User: Which surface of the target, a 5'-deoxynucleotidase, does this 81-residue minibinder cover?

Target: MKDIVNFLFEVGMLQKTPRTGFQFLGSGCESVAEHILRTIFIGYTLCKLEKDVDESRVLKMCLFHDLPEARTGDMNYVNKKYVTVDEEKAVRELTETLFFGIDIKSCIDEFNERKTREALIAGDADQLALILQLKEYGDLGNKYSKEWIDFAIQRLCTENARETARRIMETDSSDWWFKDKGEWWINGSRRMNSGSGD

Starting binder: SIDDLKDKYGQMVYNKAKALMKELGARPDAKSERVFAAVRRAYRLLHRLLDRVLNSDDPEEYKRVIAEFFREKAKILEELQ

Here is the predicted structure of the unmutated complex.
């Protein structure tokens, strides 16, 4: 039980671990935990668009794929030119004290090997999370985000993920909440209840 | 303790499944669709058997999981002959 509680505190470090790729855009921040959260939702969605998928496996891979970053931090492309990360050691030491740790390790291994359909879907969920974040920055005016999205799209492996990316690019990130600009944004639910004259 | 047994048998299933995947990858026909399908079956077997270990507190179930692995390994390899 002590080892399980220690693991639960370690997971909390993901909330405090910055994603470093957005530093190149000069603004914005995202934690590893925030990235994982959206990745899980995208993984769920992609599973519903696919047939005969092990949804539990996809969701676990989405959940665990960046867990080692609680120990290693997130390394962007420039960092990787100068820093070698011992991810295998991080995964081993994180999981070896947990009776269920081998399940976590097997999910990370499968995600990294990209040999199963489930792993390809989880990998695409990871890339679509990046694409969504970049699209939001682009919609707010960051002119470099579009070129980065084009590279991320080229990494997609499944057709449902490619179609999702096309739809993302055709959609304003504010549409779901700011498309209707009528009286709600002035009065909310406090409109006068009138049978006439409005 | 039962947690120690879960860890032991979970590690055993993992090691045996990875050894099977390594054996499949070393075949002369390793790039064929038949061997790719066998590798995918090995991953599904691993996931299912790990779930059985983790969801049971009965040590006899852990023995049955190991027996099941060997039966499924034999089927996978036989279908590739």
């Amino acid at each position: 039980m002590k080892d399980i509680v220690n693991f639960l505190f370690e997971v909390g470090m993901l909330q405090k671990t910055p994603r470093t790729g957005f530093q190149f855009l000069g603004s914005g921040c995202e934690s590893v935990a925030e990235h994982i959260l959206r990745t899980i939702f995208i993984g769920y969605t992609l599973c519903k668009l696919e047939k005969d998928v092990d949804e539990s496996r996809v969701l676990k891979m989405c959940l665990f794929h960046d867990l080692p970053e609680a120990r290693t931090g997130d390394m962007n492309y420039v960092n990787k030119k100068y820093v070698t990360v011992d991810e295998e050691k991080a995964v081993r030491e994180l999981t070896e004290t947990l009776f269920f740790g081998i399940d976590i390790k097997s999910c990370i291994d499968e995600f990294n090997e990209r040999k199963t359909r489930e792993a390809l879907i989880a990998g695409d969920a990871d890339q679509l999370a990046l694409i969504l974040q970049l699209k939001e920055y682009g919609d707010l005016g960051n002119k470099y985000s579009k070129e980065w999205i084009d590279f991320a799209i080229q990494r997609l492996c499944t057709e449902n993920a490619r179609e999702t990316a096309r739809r993302i690019m055709e959609t304003d990130s504010s549409d779901w909440w700011f498309k209707d600009k009528g009286e709600w944004w002035i009065n909310g639910s406090r409109r006068m209840n009138s049978g006439s004259g409005d | 303790s039962i947690d120690d047994l879960k860890d032991k048998y979970g590690q055993m299933v993992y090691n045996k499944a990875k050894a099977l995947m390594k054996e499949l990858g070393a075949r002369p026909d390793a790039k064929s669709e038949r061997v790719f399908a066998a590798v995918r079956r090995a991953y599904r077997l691993l996931h299912r058997l790990l779930d059985r270990v983790l969801n049971s507190d009965d040590p006899e179930e852990y023995k049955r999981v190991i027996a099941e692995f060997f039966r499924e390994k034999a089927k996978i390899l036989e279908e590739l002959q």

Expert: It covers a mostly helical patch, with hydrophobic Phe99, Phe100 and Ile102 at one end and acidic Asp109, Glu110 and Glu113 toward the other. The binder's first two helices lie against it. All structures and binding changes here are computed, and none is confirmed by measurement.

User: Does Asp51Asn make it a worse binder than the starting design?

Expert: No, predicted binding is about the same, so the start is kept. Binder Asp51, in helix 2, forms a salt bridge with target Lys60 but sits near the like-charged target Asp103. Asparagine only grazes Lys60. Losing an attraction and a repulsion together may even out.

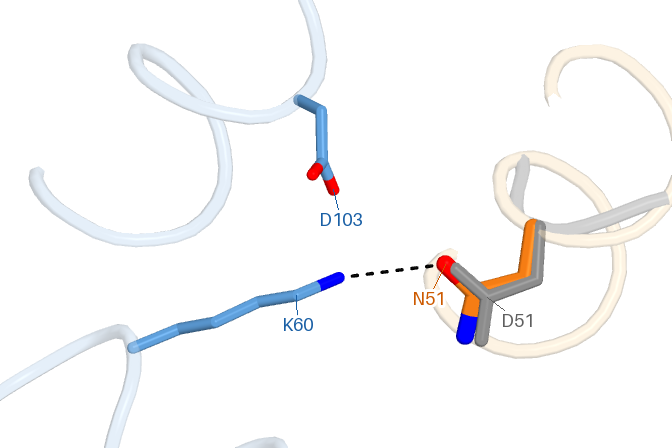
Asp51Asn, with the old side chain gray, the new one orange, and target Lys60 and Asp103 blue. Only one of the repeated predictions is pictured each time, with dashes for its possible hydrogen bonds; the description keeps to bonds found in a majority of the models.

User: Is binding lower or higher after Gly10Met/Leu54Val?

Expert: Much lower, by prediction. Binder Gly10, in helix 1, brushes target Ile102, while Leu54, in helix 2, rests against target Phe99, Phe100 and Asp103. The variant cannot be placed reliably. Methionine may crowd the interface or valine may fall short, but the effects cannot be separated.

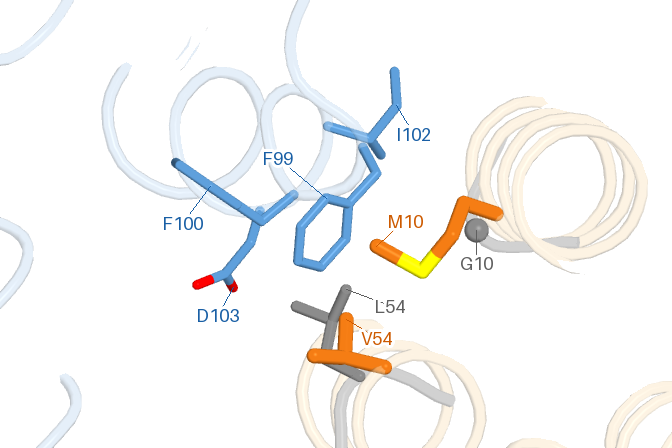
Gly10Met/Leu54Val, with target Phe99, Phe100, Ile102 and Asp103.

User: Say we introduce Asp3Leu/Tyr43Arg. Gain, loss, or no real change?

Expert: A large predicted loss. Binder Asp3, early in helix 1, lies against target Phe99. Tyr43, in helix 2, contacts target Glu110 and Thr116 and hydrogen-bonds to Glu113. The variant has no dependable bound structure, and neither mutation can be blamed alone.

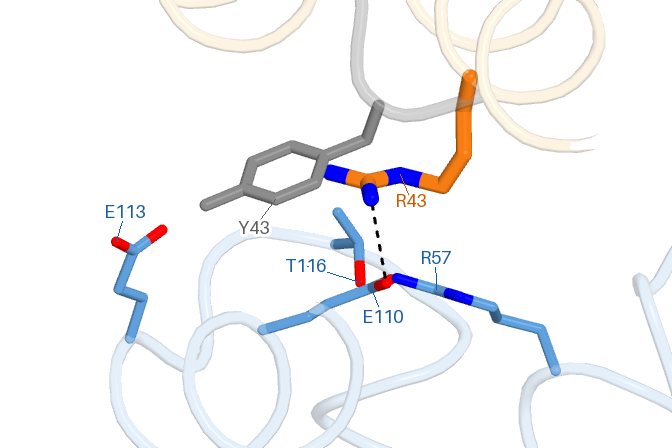
Tyr43Arg, with target Arg57, Glu110, Glu113 and Thr116.

User: Is the binder worse with Tyr14Gln?

Expert: Yes, it is expected to bind far worse. Binder Tyr14, in helix 1, sits against target Ile102 and Ser106 and hydrogen-bonds to Lys105 and Asp109. How the variant docks is uncertain, but glutamine probably cannot replace the ring's broad packing surface.

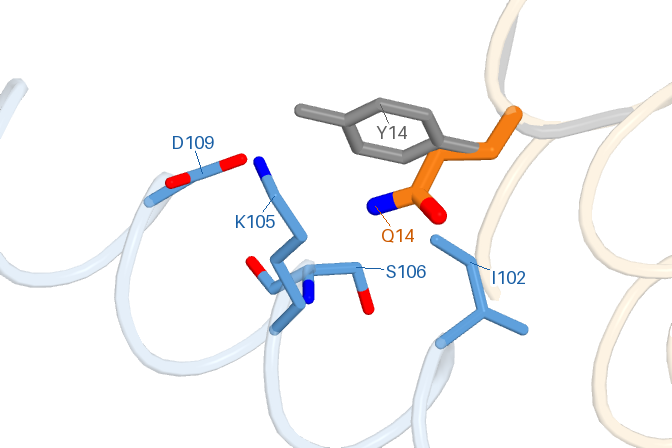
Tyr14Gln laid onto the earlier design's pose, with target Ile102, Lys105, Ser106 and Asp109.

User: Does Asp7Lys lower or raise binding?

Expert: It raises predicted binding, giving the best design so far. In helix 1, binder Asp7 contacts target Phe99, whereas lysine reaches Leu98 too. Its longer hydrocarbon stem plausibly suits this hydrophobic loop better than a short acid does. Elsewhere, binder Val39 gains contact with target Lys115.

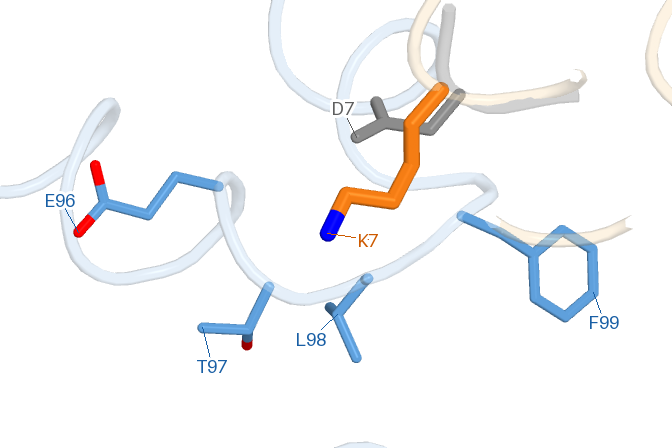
Asp7Lys, with target Glu96, Thr97, Leu98 and Phe99.

User: Suppose we add Lys18Asn to that design. Gain, loss, or no real change?

Expert: A predicted loss. Binder Lys18, in helix 1, forms a salt bridge with target Glu113, while asparagine finds no lasting partner. Binder Tyr43 also loses its hydrogen bond to Glu113, and binder Arg44 its salt bridge with target Glu118. A new hydrogen bond from binder Lys7 to the backbone of target Glu96 apparently does not compensate.

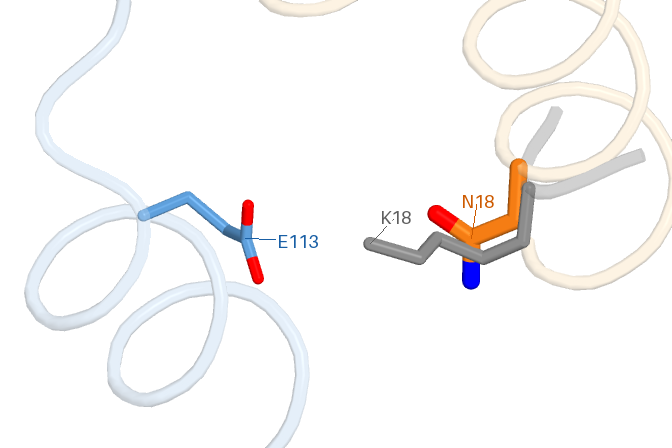
Lys18Asn, with target Glu113.

User: Does Asp3Ile bind worse than the best design so far?

Expert: Yes, in the prediction. The binder's aspartate rests against target Phe99, but isoleucine hardly meets it. Its branched shape may fit poorly here, despite being more hydrophobic.

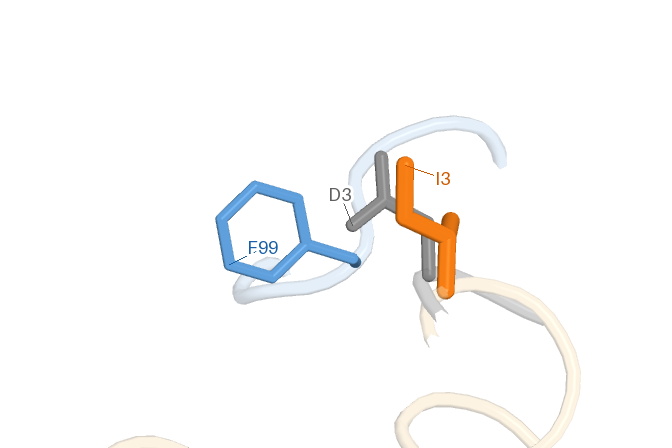
Asp3Ile, with target Phe99.

User: Is binding lower or higher with Lys18Ala?

Expert: Lower, as modelled. Alanine makes no stable target contact, so the bridge to target Glu113 goes, as does that between binder Arg44 and target Glu118. Both replacements of Lys18 suggest that this acidic patch favors a long, positive side chain.

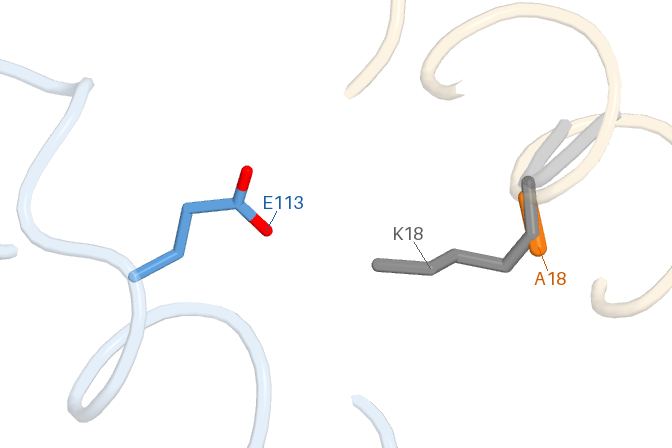
Lys18Ala, with target Glu113.

User: Say the next step is Lys7Ile/Gly25Asp. Gain, loss, or neither?

Expert: A predicted gain, and both mutations carry forward. Binder Ile7 keeps target Leu98 and Phe99 and adds Thr97. Farther along helix 1, Asp25 forms a salt bridge with target Lys115, where glycine has no regular partner. Binder Lys18 switches from target Glu113 to Asp109, while binder Tyr43 and Arg44 lose their links to target Glu113 and Glu118. The extra packing, the new charge pair or both could be responsible.

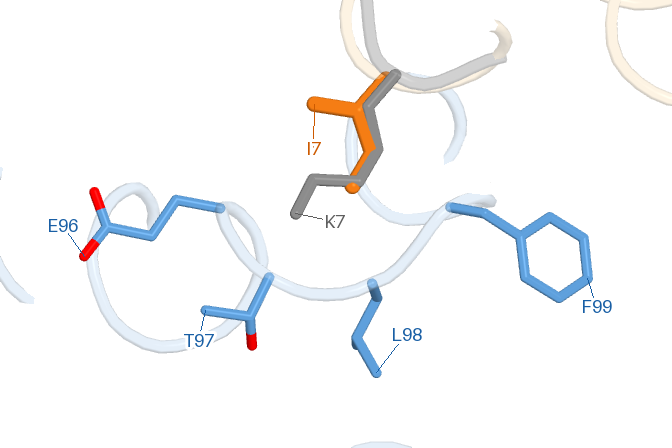
Lys7Ile, with target Glu96, Thr97, Leu98 and Phe99.

User: Does adding Leu50Ile make the binder worse?

Expert: No, it is predicted to bind better and becomes the best design so far. In helix 2, binder Leu50 lies against target Ile102, and isoleucine contacts Asp103 as well. The two side chains are the same size, so the benefit probably comes from shape.

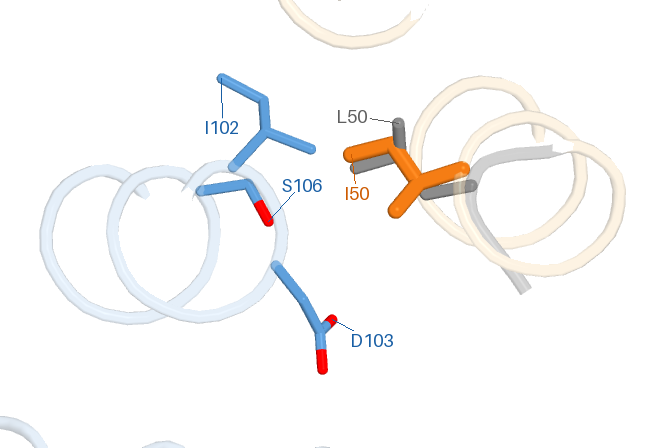
Leu50Ile, with target Ile102, Asp103 and Ser106.

User: Is binding lower or higher after Lys6Thr/Gly10Ser?

Expert: Computed binding is far lower. In helix 1, binder Thr6 retains lysine's contact with target Phe99, and Ser10 skims Phe99 as well as the Ile102 that glycine brushes. Binder Asp3, Ile7 and Tyr14 lose their packing against target Phe99, Thr97 and Ser106, respectively, although binder Gln11, Tyr14 and Lys18 gain other contacts. A side chain at position 10 might displace the helix, but neither mutation is isolated.

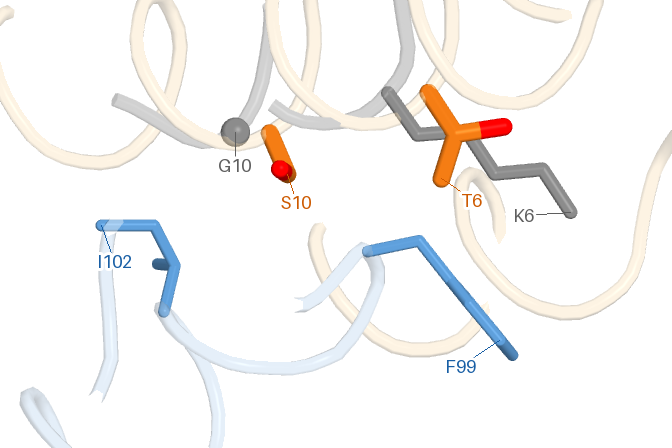
Lys6Thr/Gly10Ser, with target Phe99 and Ile102.

User: Suppose we make Lys6Leu/Leu46Tyr. Gain, loss, or no real change?

Expert: A large loss is predicted. Binder Leu6 still meets target Phe99. In helix 2, Tyr46 presses against target Ser106, which Leu46 only grazes. Binder Tyr14 loses Ser106 and Lys18 stops packing against target Asp109, though new polar links form to target Asp109 and Glu113. The added ring may compete with Tyr14, but losing Lys6 could also matter.

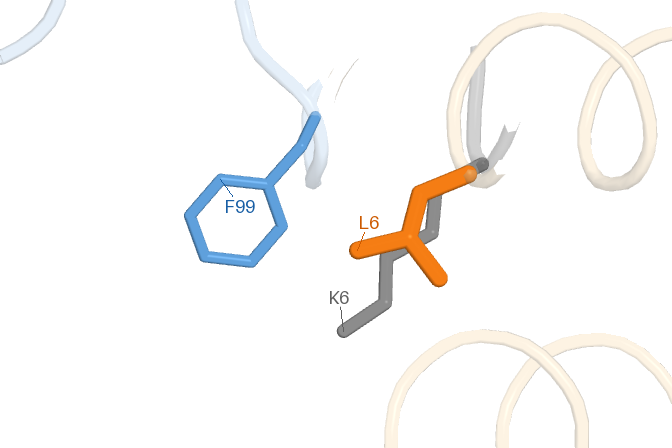
Lys6Leu, with target Phe99.

User: Is Ile7Ala worse than the best design so far?

Expert: Yes, its modelled binding is weaker. Binder Ile7 spans target Thr97, Leu98 and Phe99, whereas alanine scarcely reaches Phe99. Binder Lys18 also shifts from target Asp109 to Glu113, and binder Tyr14 picks up Asp109. Like Asp7Lys, this suggests that the loop rewards more hydrocarbon surface at position 7.

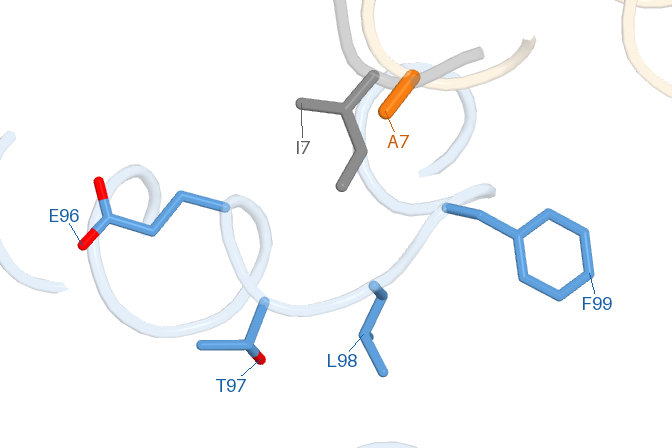
Ile7Ala, with target Glu96, Thr97, Leu98 and Phe99.

User: Does Asp3Asn lower or raise binding?

Expert: Neither; the prediction is essentially unchanged, and binder Asp3 stays. The similarly shaped asparagine also rests against target Phe99, so the charge seems dispensable.

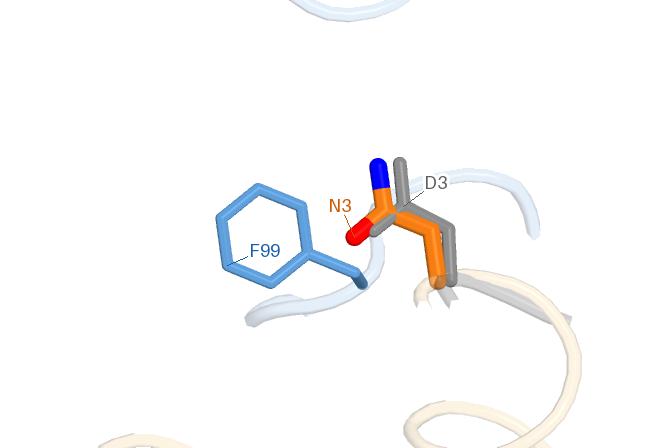
Asp3Asn, with target Phe99.

User: Say we introduce Tyr43Asn. Gain, loss, or no real change?

Expert: A large computed loss. Binder Tyr43 covers target Glu110 and Thr116, but asparagine keeps only Thr116. Binder Lys18 again trades target Asp109 for Glu113, and binder Tyr14 gains a hydrogen bond to Asp109. The small amide probably cannot span the surface that the ring covers.

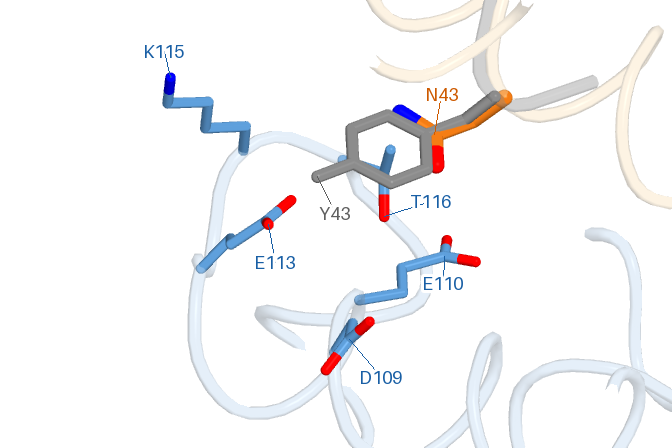
Tyr43Asn, with target Asp109, Glu110, Glu113, Lys115 and Thr116.

User: Which design is best overall?

Expert: The one carrying Asp7Ile/Gly25Asp/Leu50Ile, which is predicted to bind far better than the start and has a confidently modelled interface.

Its sequence is: SIDDLKIKYGQMVYNKAKALMKELDARPDAKSERVFAAVRRAYRLLHRLIDRVLNSDDPEEYKRVIAEFFREKAKILEELQ

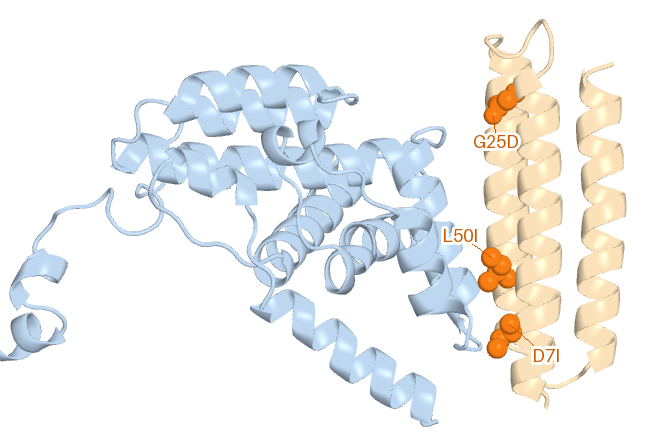
The whole final complex, with the target pale blue, the binder pale orange, and the side chains of Asp7Ile/Gly25Asp/Leu50Ile as orange spheres.

User: What does this target want from a binder?

Expert: The predictions favor hydrophobic side chains along the target's stretch from Thr97 to Asp103, supplied by binder Ile7 and Ile50 and probably Leu54. They favor tyrosine rings at binder positions 14 and 43, and a long positive side chain at 18, near target Asp109 and Glu113. An acid at binder position 25, facing target Lys115, may help, though it is never introduced alone.

They disfavor shrinking binder residues 7, 14, 18 or 43, and prefer a small polar residue to isoleucine at 3. Binder Lys6, Gly10, Leu46 and Leu54 are safest left in place, although the large predicted losses there all come from paired mutations.